# Reading a Binding Site Around One Tyrosine

Let us begin with a tyrosine. It sits on a strand of a transcriptional regulator from Bacteroidales, with a proline and an asparagine right after it, and an antibody Fv is modelled against that stretch. Here is the target, then the starting binder.

Target: MKRLSNRQEQVMALIWEHGPLTVSRLIILIDGHLHFNTISTVVRELDRIGFLGHDNESRPFLYYPNITKDGYIKELIDSISYRFFNGDKEKLANFIRDIG

Starting design, VH and VL: VH: EVQLVESGPALVKPTQTLTLTCSFSGFSLSTGDVRLSWIRQPPGKALEWLALIHVYNGKAYITYSSSLKTRLTISKDTSKSQVVLTMTNMDPVDTATYYCARTPLSSFEGSSAFDLWGRGTLVTVSS VL: QPVLTQPPSASGTPGQRVTISCSGSSSNIGVFYVSWYQQVPGTAPKLLIYGDNKRPSGVPDRFSGSKSATSASLAISGLQSEDEADYYCAARDSSGSGDRVFGGGTKLTVL

In silico complex, binder last:
Amino acid sequence: MKRLSNRQEQVMALIWEHGPLTVSRLIILIDGHLHFNTISTVVRELDRIGFLGHDNESRPFLYYPNITKDGYIKELIDSISYRFFNGDKEKLANFIRDIG
Amino acid sequence: EVQLVESGPALVKPTQTLTLTCSFSGFSLSTGDVRLSWIRQPPGKALEWLALIHVYNGKAYITYSSSLKTRLTISKDTSKSQVVLTMTNMDPVDTATYYCARTPLSSFEGSSAFDLWGRGTLVTVSS
Amino acid sequence: QPVLTQPPSASGTPGQRVTISCSGSSSNIGVFYVSWYQQVPGTAPKLLIYGDNKRPSGVPDRFSGSKSATSASLAISGLQSEDEADYYCAARDSSGSGDRVFGGGTKLTVL
């Protein structure tokens, strides 16, 4: 699974927190002006790559997540474990406890 | 045991409304980590997706097939672990086996698949 | 016409390798994961392949999936008589309702 950009993760985090949202609601939640085309482009890309879906009935489109927050976090943790801890999740867990 | 079971009438007359129930056990729709769909298959023909429902933060979100949306309604009964599909104005071309199917949302690769199917229920629309 | 195109039939003898194609477009297979289902007549479909090429637990490794551009392929090696079934590909489709689309199905006969 390809890593999302910071803006893409911000959009996903808002949808995971608030439930399905329109682009207009996302803009209000992020920064209320100059970002419409930026946010709409991010949302359409997340939909194109399958992180979001939308129903065909609503206008404007209501975007819902196709993966849970926990599912995405698990894949990130698996990547960290594989790349930096030789797949040993116990070593990763110990690392987290020691820094925290 | 994780299961899906479809129930409803085997025979419906043209113009009548079909009501089908999907009873599920061994998982919860309310946790938001699964989605349920209705899918049908006319005898000897391909599978056709009809509708989905998922629950997020206590609210139900529903998507219908665009070609059938005016005829379909999904609701849930949280107290009974059931999802109900209603289809209006039935016609002989709607004769099919109707399936309830689950999509897991816990991994990205699995979120496009139906990992659990009910046995299906045959609905015949008599002429 | 189904959005995803499959050959209507395929055949092979026990021990052989058979492939079943699934042709789509940039609005479905080109961007979304493909899944494959086995349906023994009179039974419900069973998930065989997800994520283009992954097998759920309990599916033998003689079943494999692959994808190139806008086409997907299911391969069955070491063909067995119990593999005689209908096979369907599926993917999400962004040009329609954002919902799942299925291939027309392939009837596999084991000779």

The tyrosine is target Tyr64, followed by Pro65 and Asn66. Numbers run sequentially along each chain shown. In the starting model, VH Arg35 lies against Tyr64 and hydrogen-bonds to Asn66 and to the backbone of Pro65. VH Tyr56 and Tyr61 cover target Pro20, while VL Arg92 forms a salt bridge with target Asp47.

Nobody has measured binding here: every structure and every outcome I describe comes from a prediction model. When I say a design scores above or below another, I mean its predicted binding.

## The Tyr64 strand and the heavy-chain loops

Our first design carries the mutation VH Arg35 to Trp, in CDR-H1. It scores below the starting design, which stays the reference. Arginine had a contact with Tyr64 and hydrogen bonds to Asn66 and the Pro65 backbone; with tryptophan, the model finds no placement it trusts. Probably the bulky, uncharged ring system cannot replace those polar contacts.

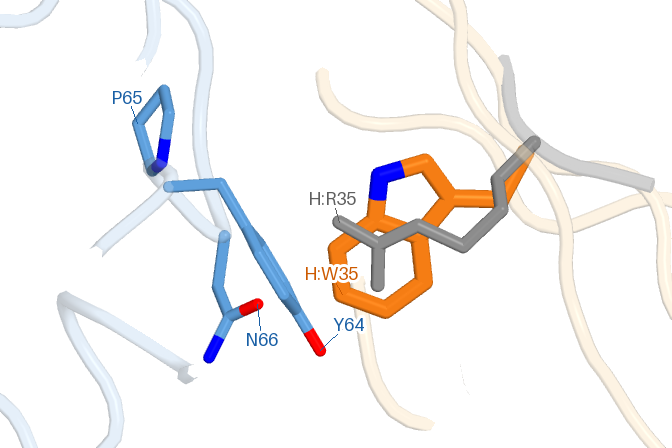
VH Arg35 to Trp, with the old side chain in gray, the new one in orange, and target Tyr64, Pro65 and Asn66 in blue. Dashes in these pictures mark polar contacts in a single prediction; only those that persist from model to model count as bonds in the text.

Next, VH Leu52 to Gly, in CDR-H2. This one also scores below the best design so far, so leucine stays. Leu52 only grazes target Tyr64, yet the glycine version has no reliable pose. Lost contact is a thin explanation; the flexibility glycine gives a loop may contribute.

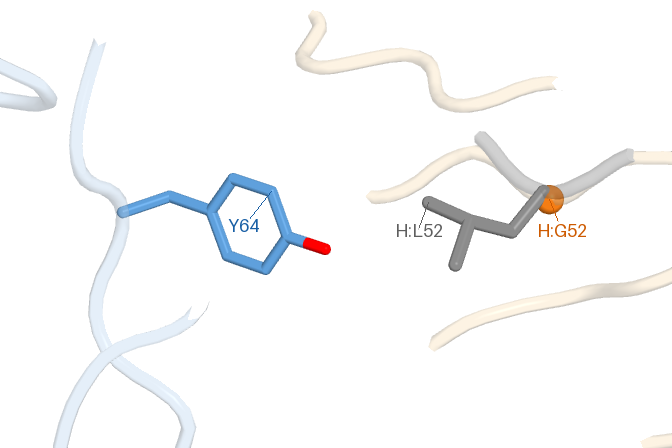
VH Leu52 to Gly, laid onto the earlier design's pose, with target Tyr64 drawn.

Now to CDR-H3, and VH Ser106 to Glu. It scores above the starting design and becomes the best design so far, so Glu106 is carried forward. Locally there is little to see: serine and glutamate alike make only faint contact with target Thr68 and Gly71. The changes are elsewhere. VH Ile62 gains a backbone-to-backbone hydrogen bond with target Asn56, and the VH Lys69 side chain now bonds to that residue's backbone, while Arg35 no longer rests against Tyr64. The contacts don't tell us how Glu106 would cause this.

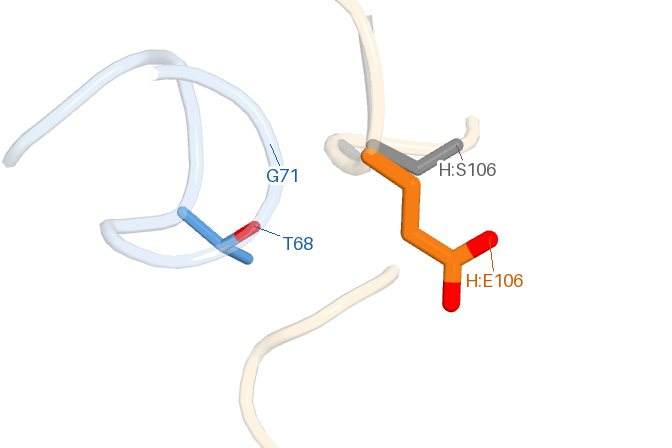
VH Ser106 to Glu, with target Thr68 and Gly71 drawn.

Back in CDR-H2, the mutation is VH His54 to Ile. The result scores far below the best design so far, and histidine is kept. His54 sits against target Tyr64, ring beside ring; the isoleucine version gives no dependable pose. Isoleucine is greasy but not aromatic, which may be what this tyrosine misses.

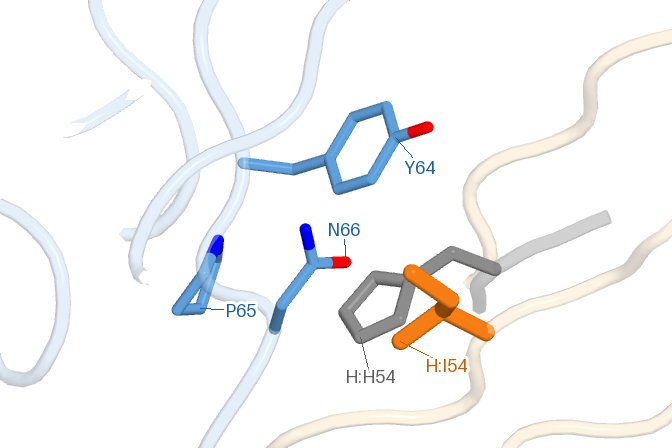
VH His54 to Ile, with target Tyr64, Pro65 and Asn66 drawn.

We return to CDR-H1 with VH Arg35 to Ser. It scores far below the best design so far, and Arg35 remains. Both of arginine's hydrogen bonds, to Asn66 and to the Pro65 backbone, disappear, and serine holds no steady contact with the target. Serine is polar too, so the likely trouble is that it is short. VH Leu105 does gain contact with Asn66, but VL Ser97 loses its hydrogen bond to target Asn56, and VH Glu109 ends up near target Glu75, negative beside negative.

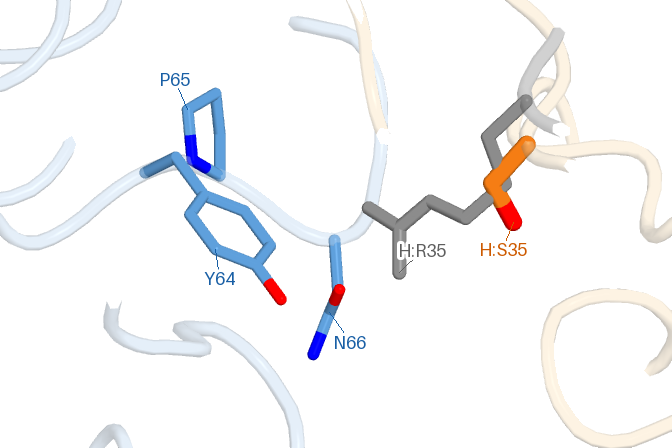
VH Arg35 to Ser, with target Tyr64, Pro65 and Asn66 drawn.

What about a larger aromatic at the edge of CDR-H2? VH Tyr61 to Trp scores far below the best design so far, so tyrosine stays. Tyr61 touches target Pro20, Asp55, Leu62 and Tyr64, a crowded neighborhood. With tryptophan, the model can't settle the complex, perhaps because the larger side chain doesn't fit there.

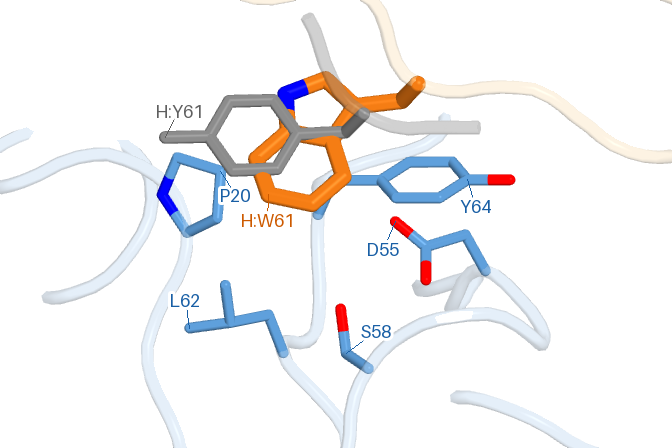
VH Tyr61 to Trp, with target Pro20, Asp55, Ser58, Leu62 and Tyr64 drawn.

## CDR-L3, CDR-H3 and CDR-H2

Cross to the light chain, where VL Arg92 to Met changes CDR-L3. It lands far below the best design so far, and Arg92 is retained. In that best design, the arginine side chain hydrogen-bonds to the backbone of target Gly50. Methionine is similarly long but uncharged, and its side chain is a poor hydrogen-bonding partner, a plausible reason the predicted pose loses its confidence.

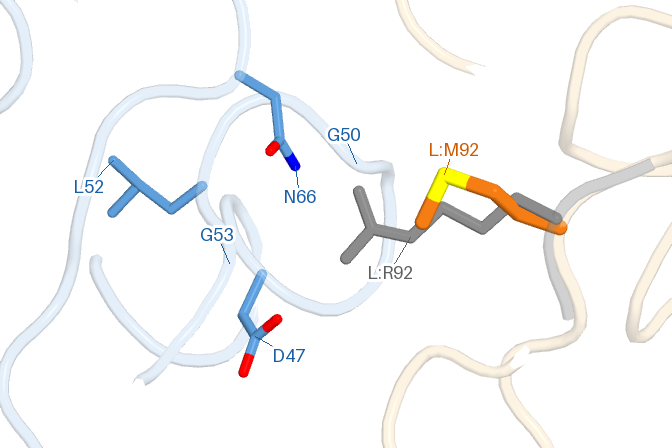
VL Arg92 to Met, with target Asp47, Gly50, Leu52, Gly53 and Asn66 drawn.

In CDR-H3, VH Ser107 to Tyr also scores far below the best design so far; the serine stays. Ser107 has only light contact with target Ile67 and Glu75, so no strong interaction is being given up. The new side chain is much bigger, and it may simply crowd the site. No trustworthy pose emerges.

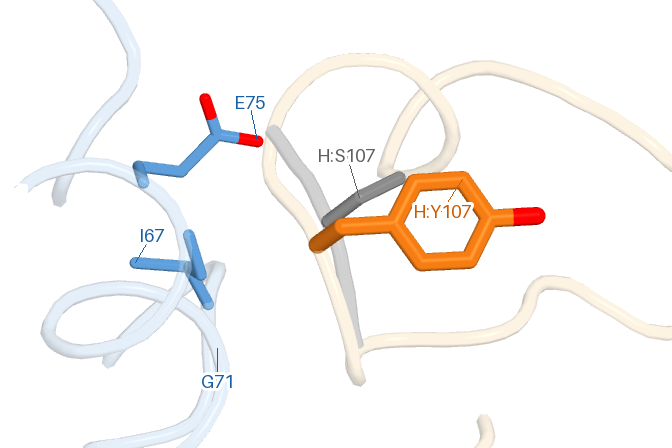
VH Ser107 to Tyr, with target Ile67, Gly71 and Glu75 drawn.

Further along the same loop comes VH Ser111 to Glu, which scores far below the best design so far and is not carried forward. Serine sits lightly beside target Asn66. Glutamate is larger and negatively charged, either of which could disturb a close fit, and the model offers no firm pose to examine.

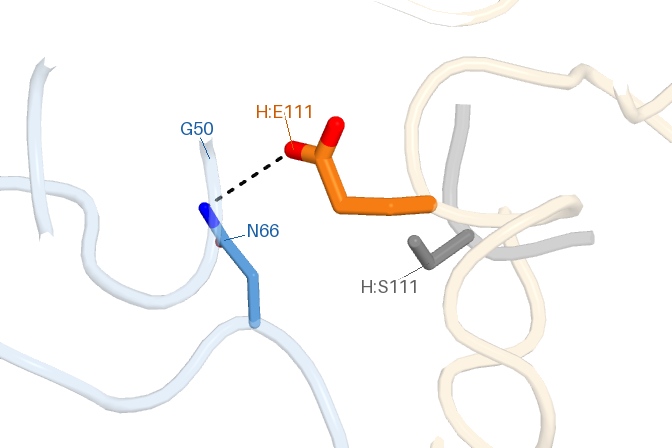
VH Ser111 to Glu, with target Gly50 and Asn66 drawn.

A gentler-looking change follows in CDR-H2: VH Leu52 to Ile. Still, the score falls far below the best design so far, and leucine holds its place. The two side chains have the same atoms and similar greasiness, differing in where they branch. Leu52 makes only a glancing contact with Tyr64, so the contacts can't account for so large a drop.

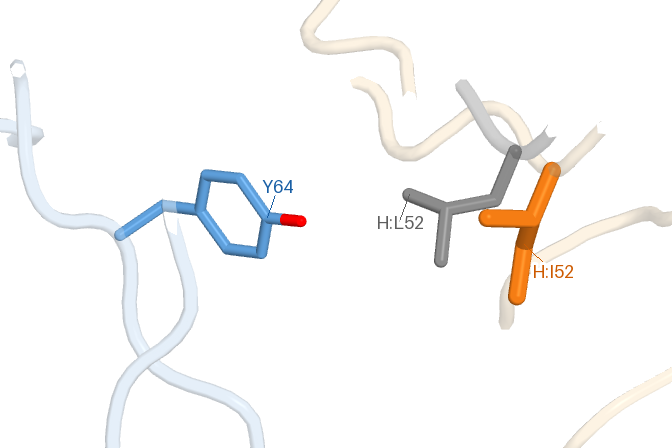
VH Leu52 to Ile, with target Tyr64 drawn.

VH Ser111 to Pro brings us back to CDR-H3. It too scores far below the best design so far, leaving Ser111 in place. The starting contact with Asn66 is again slight, and the new pose is again unreliable. Proline isn't charged or especially large, but it does restrict the backbone, which may not suit this loop.

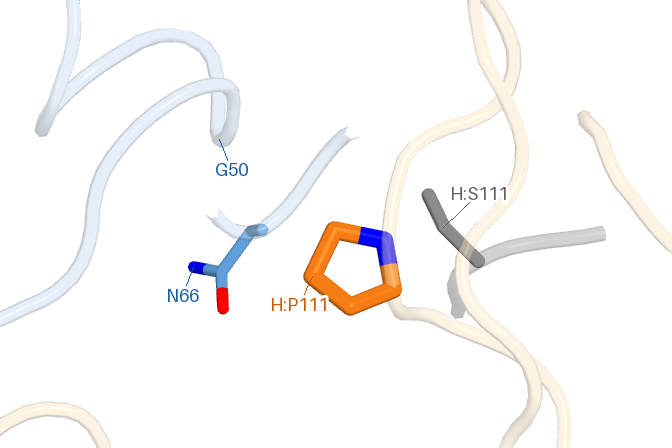
VH Ser111 to Pro, with target Gly50 and Asn66 drawn.

## CDR-H1 beside Asn66

Here is a third side chain at a familiar position: VH Arg35 to Gln. This design scores above the best design so far and replaces it, so Gln35 joins Glu106. Glutamine keeps the hydrogen bond to target Asn66 but gives up the one to the Pro65 backbone. Around it, VH Leu52 and Leu105 gain contact with Tyr64 and Asn66 respectively. VH Tyr56 trades its hydrogen bond to the Trp16 backbone for contact with target His18. One reading is that glutamine is long enough to reach Asn66 without bringing arginine's charge.

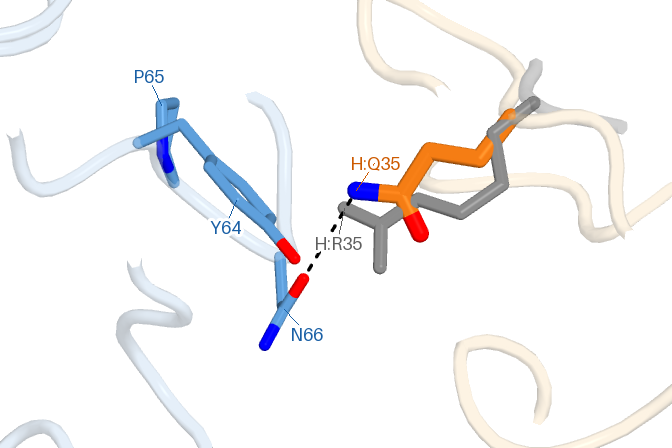
VH Arg35 to Gln, with target Tyr64, Pro65 and Asn66 drawn.

## CDR-L1 and the tip of CDR-H3

On the light chain, VL Phe32 to Gln alters CDR-L1. It scores above the best design so far, and Gln32 is carried forward with Gln35 and Glu106. Phenylalanine lay against target Arg48, Ile49 and Gly50. Glutamine's side chain instead hydrogen-bonds to the backbone of Arg48 and Ile49, a polar match that may suit this stretch better. Nearby, VL Val31 now meets Ile49; on the heavy chain, Phe108 reaches target Met1, Ser111 gains contact with Asn66, and Lys69 is no longer close to the like-charged Arg59.

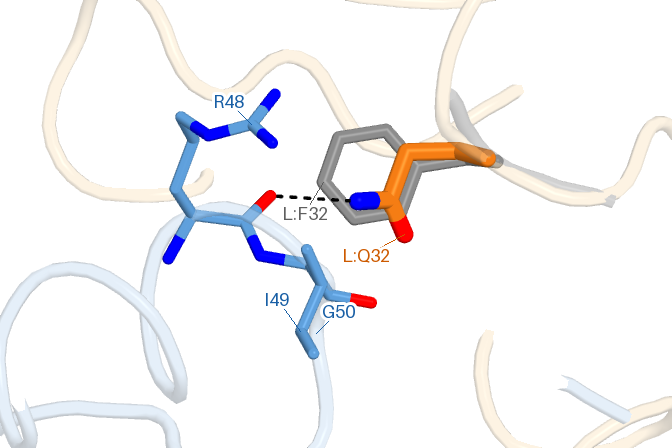
VL Phe32 to Gln, with target Arg48, Ile49 and Gly50 drawn.

VH Phe108 to Ser scores about level with the best design so far, and Phe108 stays. The aromatic ring touches target Met1, Gly50 and Phe51, contacts that serine loses. Serine keeps the backbone hydrogen bond to Glu75 and adds one from its side chain. The polar gain may roughly offset the lost greasy contact.

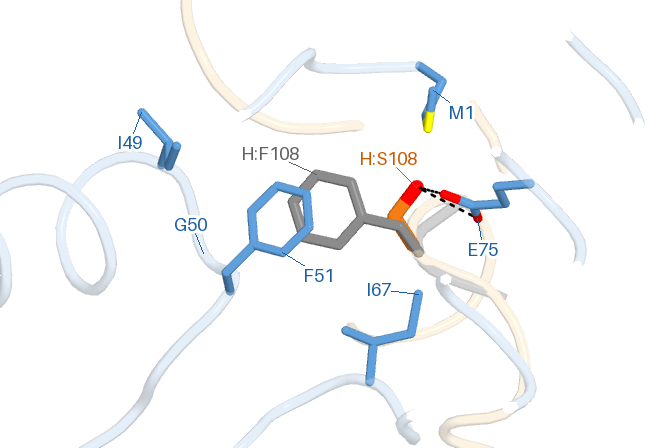
VH Phe108 to Ser, with target Met1, Ile49, Gly50, Phe51, Ile67 and Glu75 drawn.

Finally, VL Val31 to Asp in CDR-L1 matches the best design so far without displacing it, so valine is kept. Valine's contact with Ile49 gives way to a salt bridge with target Arg48 and a backbone hydrogen bond to Lys2. Against that, Gln32 loses its bond to the Ile49 backbone, and Lys69 again sits near Arg59. Gains and losses may cancel.

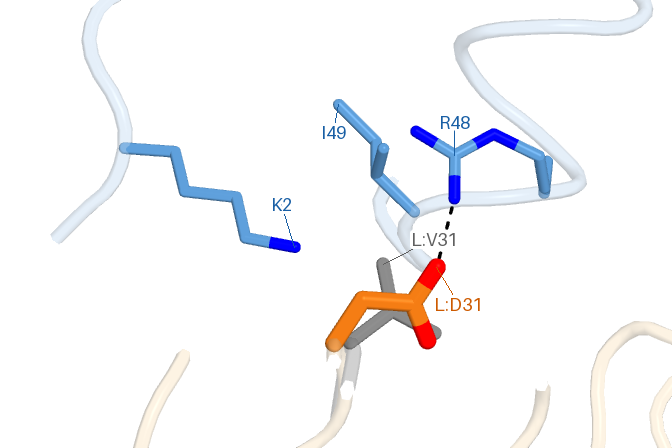
VL Val31 to Asp, with target Lys2, Arg48 and Ile49 drawn.

## The assembled interface

The overall best design carries VH Gln35, VH Glu106 and VL Gln32, and it scores far above the starting design.

Final design, VH and VL: VH: EVQLVESGPALVKPTQTLTLTCSFSGFSLSTGDVQLSWIRQPPGKALEWLALIHVYNGKAYITYSSSLKTRLTISKDTSKSQVVLTMTNMDPVDTATYYCARTPLESFEGSSAFDLWGRGTLVTVSS VL: QPVLTQPPSASGTPGQRVTISCSGSSSNIGVQYVSWYQQVPGTAPKLLIYGDNKRPSGVPDRFSGSKSATSASLAISGLQSEDEADYYCAARDSSGSGDRVFGGGTKLTVL

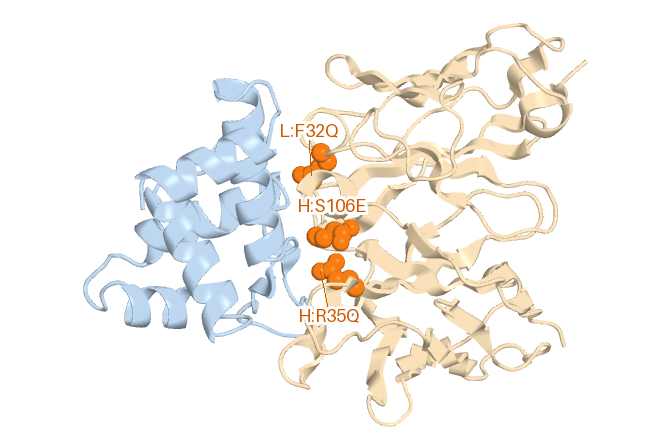
The whole final complex, with the target in pale blue, the binder in pale orange, and the side chains that differ from the start as orange spheres.

## What this target wants from a binder

Around Tyr64 and Asn66, the predictions favor a mid-sized polar side chain at VH 35: glutamine scores above arginine, while serine and tryptophan score below it. They favor histidine at VH 54 and tyrosine at VH 61, each tested against only one alternative. Leucine at VH 52 beats both glycine and isoleucine, though its contacts don't fully say why.

Along target residues 47 to 52, keep arginine at VL 92, where the final model shows a salt bridge to Asp47, and glutamine at VL 32, where it meets exposed backbone. In CDR-H3, keep serine at VH 107 and 111; tyrosine at the first, and glutamate or proline at the second, are predicted to cost a great deal. Glutamate at VH 106 helps, for reasons the contacts leave open. VH 108 and VL 31 look more tolerant, since one polar replacement at each scores about level.

So the predictions favor polar side chains that reach Asn66 and the Arg48–Ile49 backbone, aromatic rings beside Tyr64 and Pro20, and caution about adding bulk where the binder already sits close.